Designing a minibinder against DinB

A mostly uncharged stretch of β-strands poses a chemical problem: a binder must cover its nonpolar side chains without leaving buried backbone groups short of hydrogen bonds. Such strands, with neighboring loops and helices, form this site on damage-inducible protein DinB from Desulfovibrionaceae. Every structure and outcome here is a model's prediction, and none has been measured.

The target, possibly one domain of the protein: MTKLFLVKALYNRWANARLAADMAKLSPEQLTATCAVNFGSILAIANHLLLADRLWLNRFTGQGEPVASVDAVPYATLAGLTAARHVEEDRAIAFAQKLDPQRLGSVLAYRTTDGTPMAMPLALCIDHFFNHQTHHRGQIHGLLGSHGVKAADIDLLGFERETSAYANLL

The 65-residue starting binder: MTLLEQVFALSDKIKRLGDRATDAQYKELARLLHDYVEQNPGMPARDFRDVFPYFAMARRDSDHV

Co-folded model of the target and the binder:
Amino acid sequence: MTKLFLVKALYNRWANARLAADMAKLSPEQLTATCAVNFGSILAIANHLLLADRLWLNRFTGQGEPVASVDAVPYATLAGLTAARHVEEDRAIAFAQKLDPQRLGSVLAYRTTDGTPMAMPLALCIDHFFNHQTHHRGQIHGLLGSHGVKAADIDLLGFERETSAYANLL
Amino acid sequence: MTLLEQVFALSDKIKRLGDRATDAQYKELARLLHDYVEQNPGMPARDFRDVFPYFAMARRDSDHV
Repeated sequence: MTKLFLVKALYNRWANARLAADMAKLSPEQLTATCAVNFGSILAIANHLLLADRLWLNRFTGQGEPVASVDAVPYATLAGLTAARHVEEDRAIAFAQKLDPQRLGSVLAYRTTDGTPMAMPLALCIDHFFNHQTHHRGQIHGLLGSHGVKAADIDLLGFERETSAYANLL
Repeated sequence: MTLLEQVFALSDKIKRLGDRATDAQYKELARLLHDYVEQNPGMPARDFRDVFPYFAMARRDSDHV
């Protein structure tokens, strides 16, 4: 189980890099253009995803830069956003590498951003963390097409074909 | 009554109430379990498997908390 989360963390870095390269083809106007998807623009979705990832990694590790809201847009440029994404990707990989089966089987106690106490299976929270990344990457991937960018393939099996990441952890 | 006893007692009450259980009851269950787990780190999730189906994630928490 923990090895699959490491594969997902490595996949996350691979998929983010491919999307960042495609997003770099957009003008600043296209990145901030109003869209029908939540958060209002491609840039806003990308900021939301970063902040949500940071928030969850803070909860998993007990450390990290505080996140007051997942609705903010703190990174106005792709360069800044990409640098921040890479930091969180390293945190996710390191966390997955250190995760043992006993820890994975435990309950995570945390608070929502408004201070509400919560308790959930840690494994479910980690699965949600990666599922949430895939959800929002899918939104961005589709929106790139609406601006005439043929978005790169970000299929998990495509990642495995290129890297053998899952096979190498068996 | 211990925190652990309160967790299971409220979980059983919520189960009996079904659709009549309130958001406040779900939030209180979450608070009780949160406090218990903070006092007892490393608690196995399977020991609470019958609690989690009634665990309150308020609808407002659907913003990916």

Initially, binder helix 2 lays R31, L33, H34 and V37 across the target's strands. Helix 3 adds A45, F48, F52, F55 and M57, and the backbones of binder M43 and A45 hydrogen-bond to target V107 and G105. Each variant is made from the best design so far, called the parent sequence.

Relative to the parent sequence, M43N/H64V is predicted to bind worse. Binder N43 keeps the backbone bond to target V107, while V64 in the binder's tail gives up the histidine's faint contacts with target W56, H128 and H132. These small differences do not clearly explain the result.

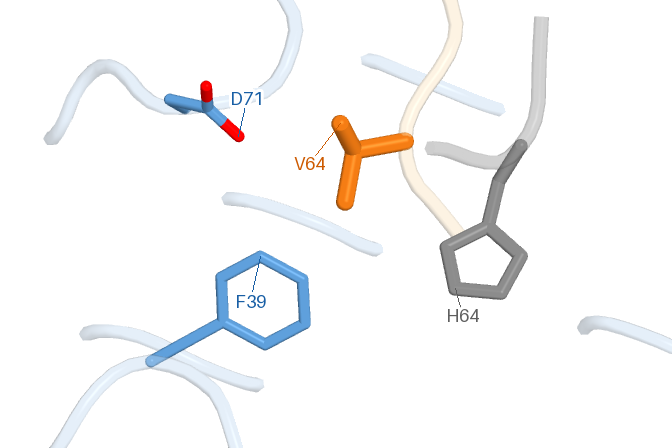
H64V near target F39 and D71, with the old binder overlaid on the new pose (old side chain gray, new orange, target blue). The close-ups each come from a single predicted structure, whose polar contacts are dashed; only those that persist from model to model count as bonds in the text.

H34Y/H64D is expected to weaken the complex. Binder H34 rests against target A109, Y110, P117 and M118; tyrosine keeps these and adds R111. Binder D64 forms a salt bridge with target R59. Added contacts evidently do not guarantee improvement.

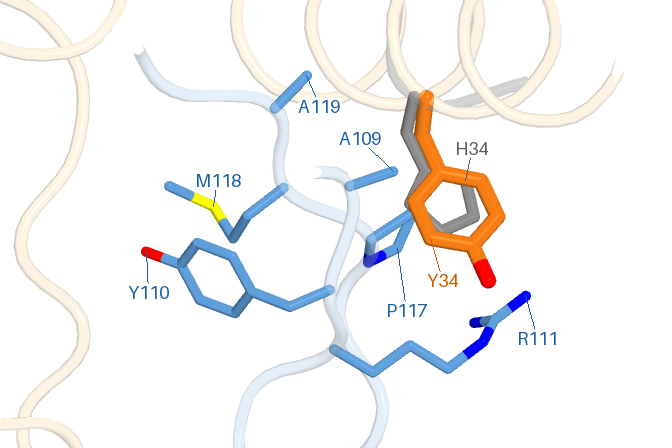
H34Y among target A109, Y110, R111 and P117.

The computed outcome of H34F/P44S/H64D is a much less stable complex. Binder F34 trades target M118 for R111, S44 remains peripheral, and D64 only grazes target R59. Binder F48 also leaves target V107, so lost packing may contribute.

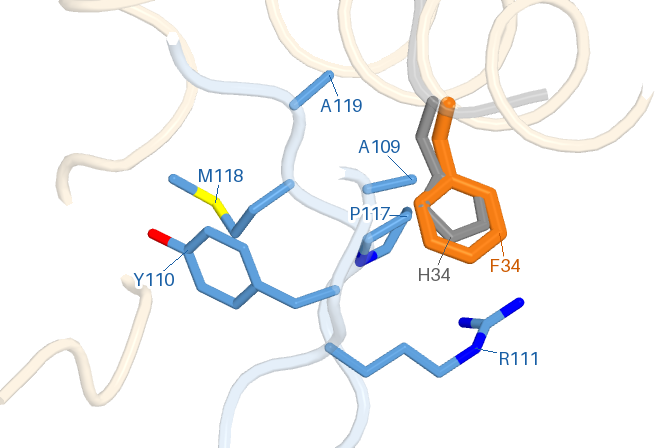
H34F among target Y110, R111, P117 and M118.

Once M43A/R59A/H64D is made, the predicted interaction is strengthened. Binder A43 retains the backbone bond, and A59 brushes target M118 where the arginine had no steady partner. Binder D64 pairs with target R59, lies against T112 and hydrogen-bonds to the T113 backbone. Its carboxylate plausibly anchors the tail, although no mutation is tested alone. All three enter the parent sequence.

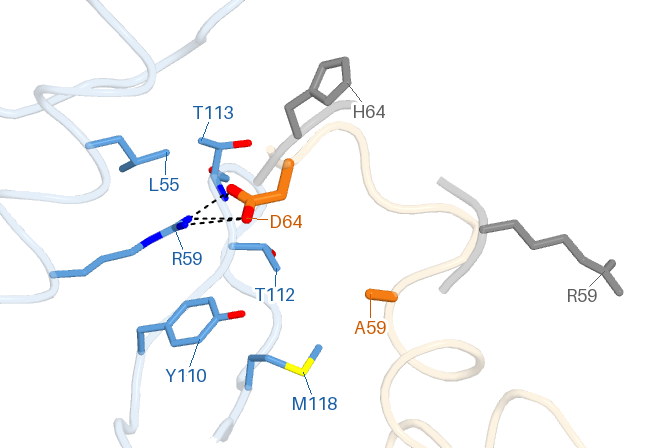
Binder H64D and R59A, overlaid near target R59, T112, T113 and M118.

Compared with this new parent sequence, F48E/D63N is predicted to bind far worse. Binder F48 had covered target V107, and D63 had skimmed target V70 and T113. The variant cannot be placed reliably, so a penalty for putting charge beside valine remains a conjecture.

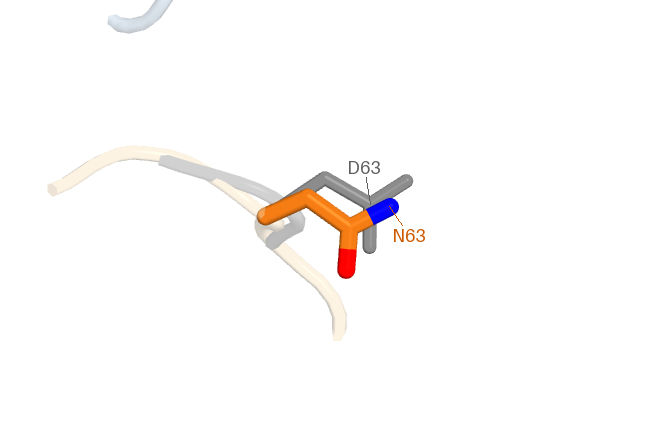
D63N, with no target residue close enough to draw.

P44D/F52V is expected to weaken the complex greatly. Binder F52 spans target V107, M120 and P121, whereas valine reaches only P121. Binder F55 loses target M118 as A59 gains it, and D44 stays marginal. Valine may be too short or suit the helix poorly, but the new loop charge could also matter.

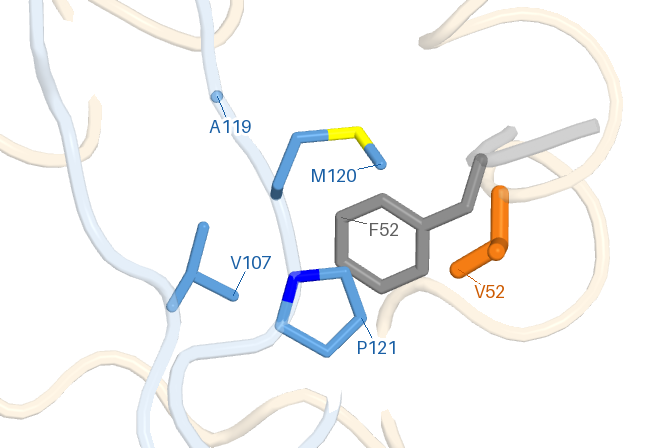
F52V beside target V107, M120 and P121.

The modelled outcome of F52A/A59G is a destabilized complex. Neither shortened residue holds a steady contact, and binder F55 shifts from target M118 and A119 to P121. Helix 3 probably buries less nonpolar surface, and glycine may loosen it.

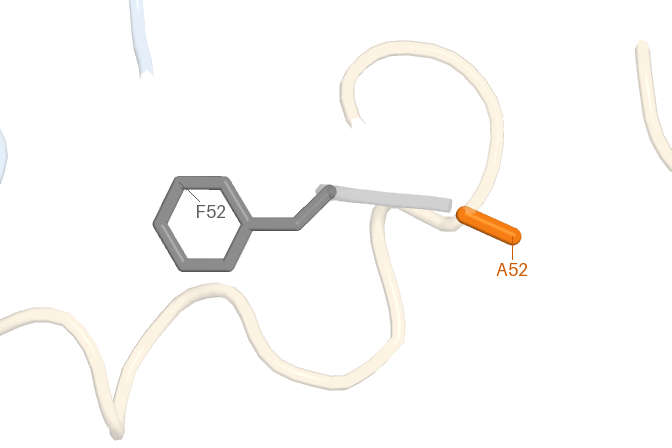
F52A in overlay, with no target residue near enough to show.

Once P44I/F52Y/V65M is made, the predicted interaction is undermined. Binder I44 stays peripheral, while Y52 and F48 both lose target V107. The binder's terminal V65 had nestled against target A52 and V70, its backbone bonding to W56 and H128. Methionine merely brushes the latter pair, suggesting that the longer side chain unseats the terminus.

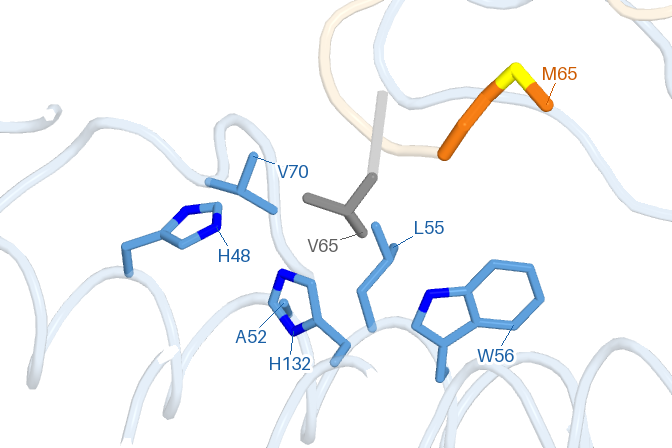
V65M among target A52, W56 and V70.

Relative to the parent sequence, F52L/F55V is predicted to bind better. Both residues touch less than the phenylalanines did: L52 keeps only target P121, and V55 only target A119. Binder F48 also leaves target V107. However, binder A56 now meets target M120 and A59 meets target M118, suggesting that less bulk lets helix 3 settle closer. Both mutations are carried forward.

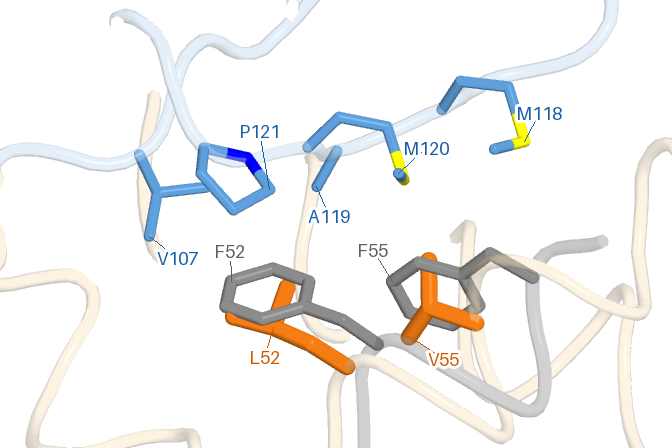
F52L and F55V beside target V107 and M118 through P121.

H34W/A45L is expected to weaken the complex severely. Binder W34 adds target R111 and a hydrogen bond to the Y110 backbone, while L45 keeps the alanine's contacts and adds target V107. Yet binder A56 loses target M120, so the extra bulk may prop helix 3 away.

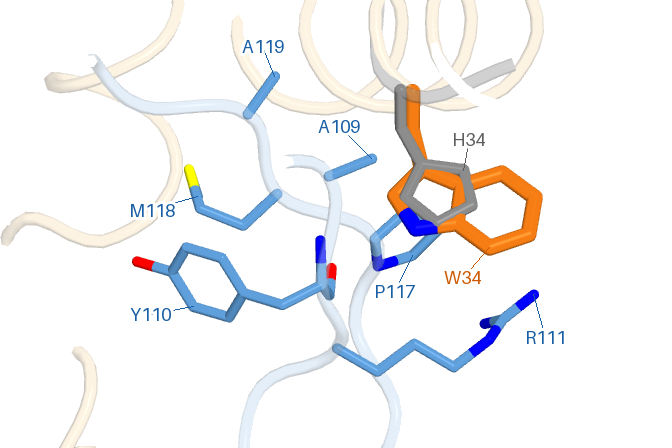
H34W among target A109, Y110, R111 and P117.

The computed outcome of A30V/L52M/V55F is a strongly destabilized complex. Binder V30 presses on target M118, which alanine only grazed, M52 keeps target P121, and F48 regains target V107. The restored F55 reaches target M120 as binder A56 loses it, again consistent with large side chains disturbing a close fit.

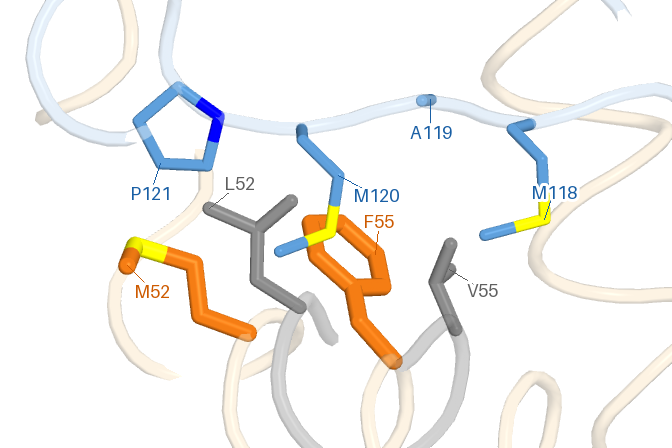
V55F and L52M beside target M118 through P121.

Once A30G/A45L/R46Y is made, the modelled interaction is badly undermined. Binder G30 loses a faint contact with target M118, and position 46 stays unengaged. Binder L45 adds target S106 and V107, and L52 also gains V107, but A56 parts from target M120. Leucine at the start of helix 3 may shift its seating.

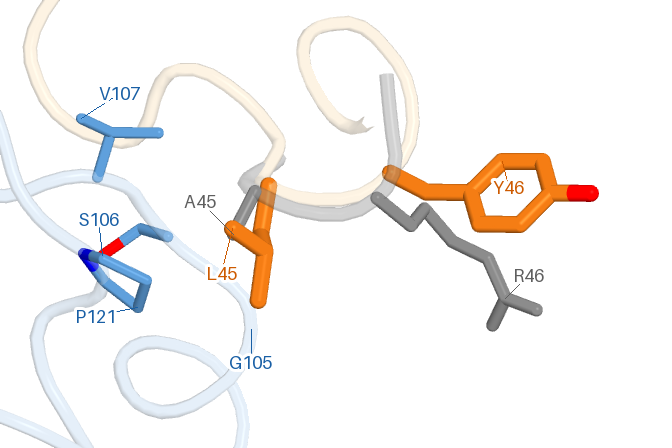
A45L and R46Y with target G105, S106, V107 and P121.

Against the parent sequence, R31V/A45L/F48K is predicted to bind far worse. Binder V31 still meets target P117, and K48, like the phenylalanine, makes only glancing contact. Binder L45 moves from target P121 to V107, and the backbone bonds at binder positions 43 and 45 both vanish, a likely cost. Binder H34 and V55 also lose target M118 and A119, respectively.

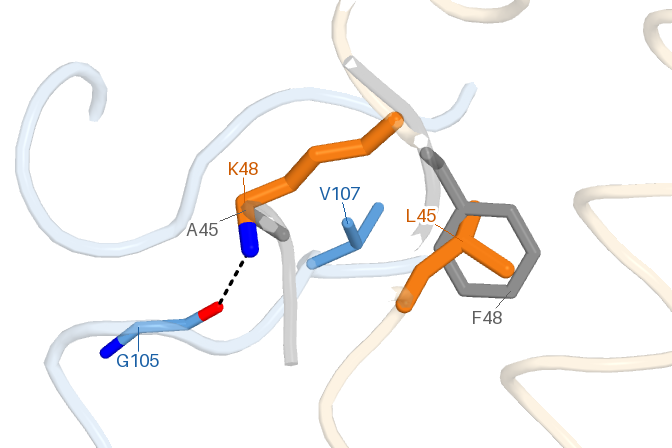
A45L and F48K, overlaid beside target G105 and V107.

A43Y/D64R is expected to weaken the complex sharply. Binder Y43 loses the backbone bond to target V107. Binder R64 forfeits the aspartate's interactions, only brushing target T113, and may be repelled by target R59. Binder A45 also loses target P121, and V65 its bond to target H128.

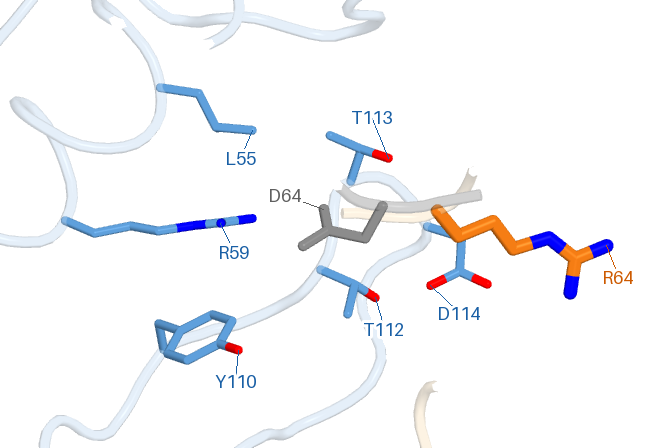
D64R near target R59, T112 and T113.

The predicted outcome of R31F/P44S/D64L is a less stable complex. Contacts at binder positions 31 and 44 are unchanged, but leucine cannot replace the carboxylate's salt bridge or hydrogen bond. Binder V65 loses target V70 and H128, and A59 loses target M118, suggesting a loosened tail.

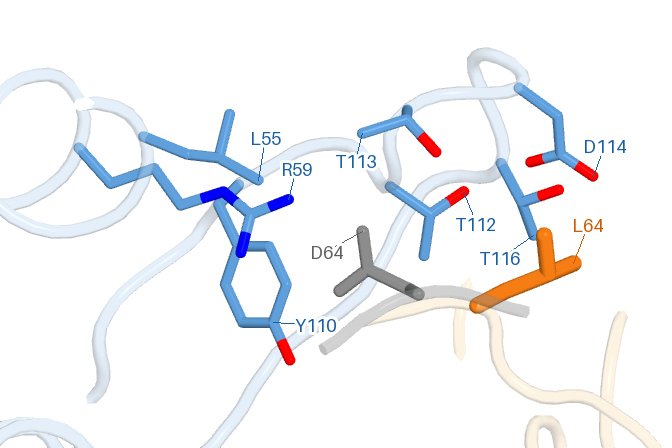
D64L near target R59, T112 and T113.

Once R31Q/H34F/L52F is made, the predicted interaction is roughly preserved. Binder Q31 keeps target P117, and F34 exchanges target M118 for R111. Binder F52 spreads from target P121 onto V107, A119 and M120, while binder A56 loses M120. Gains and losses may cancel, and the parent sequence is retained.

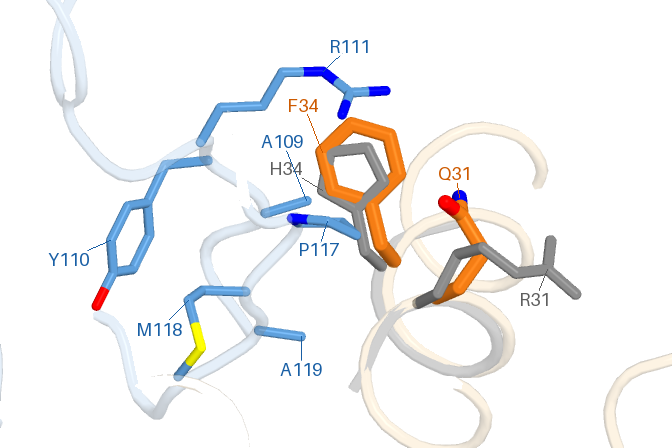
H34F and R31Q with target Y110, R111, P117 and M118.

Relative to the parent sequence, A30T/A59V/S62T is predicted to bind worse. Binder T30 and V59 both lean on target M118, and T62 loses a light touch on target T112. Binder A45, V55 and A56 lose their packing partners, as though the branched residues wedge helix 3 outward.

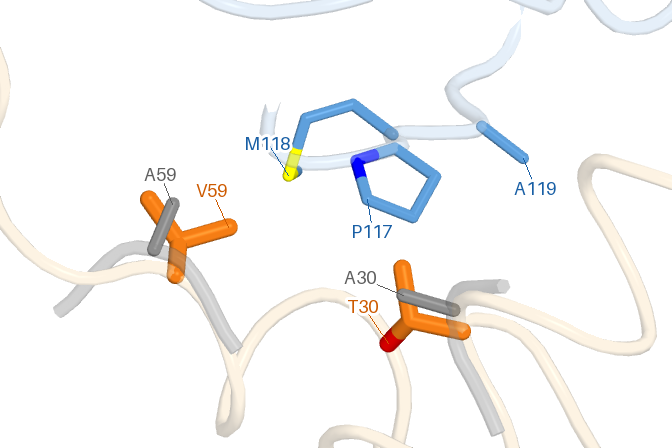
A30T and A59V beside target P117, M118 and A119.

Q39E/R46A is expected to leave the complex about as stable as before. Neither binder position engages the target steadily, before or after, which probably explains the tolerance even though binder V55 loses target A119. Neither mutation is kept.

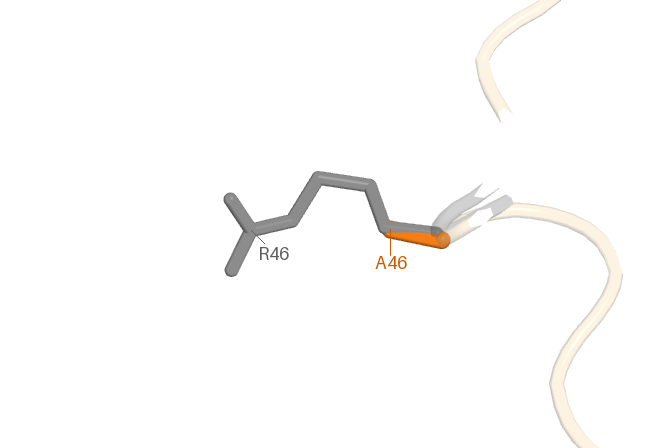
R46A, with no target residue close enough to draw.

The best design carries M43A/F52L/F55V/R59A/H64D. It has a confidently modelled interface and is predicted to bind far better than the start.

Its sequence: MTLLEQVFALSDKIKRLGDRATDAQYKELARLLHDYVEQNPGAPARDFRDVLPYVAMAARDSDDV

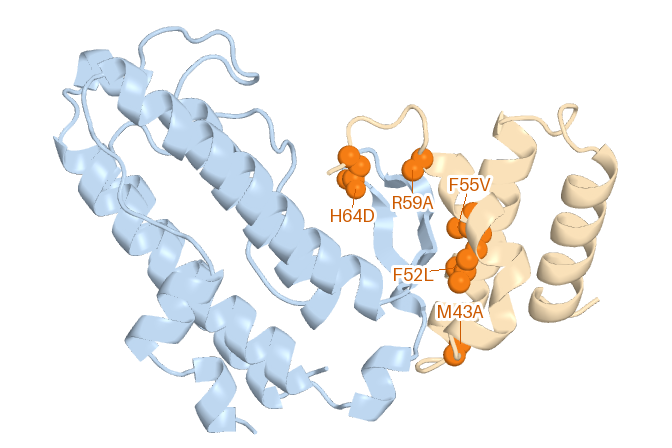
The final complex, with the target pale blue, the binder pale orange and side chains that differ from the start as orange spheres.

The predictions favor a binder that lies close along DinB's strands. On helix 2, R31, L33, H34 and V37 cover the surface formed by target V107, A109, Y110 and P117 through A119, and no variant with a larger ring at 34 improves on its parent sequence. Alanines at binder positions 43 and 45 suit the backbone bonds to target V107 and G105. Along helix 3, moderate nonpolar side chains at 52 and 55, with alanines at 56 and 59, follow target P121 back to M118.

In the tail, the predictions favor aspartate at 64, facing target R59, T112 and T113, and a compact valine at 65 against target A52, W56 and V70. They argue against extra bulk at binder positions 30, 43, 45 and 59, charge at 48, a very short side chain at 52, and a positive or nonpolar residue at 64. Because every variant combines mutations, each of these preferences is an inference.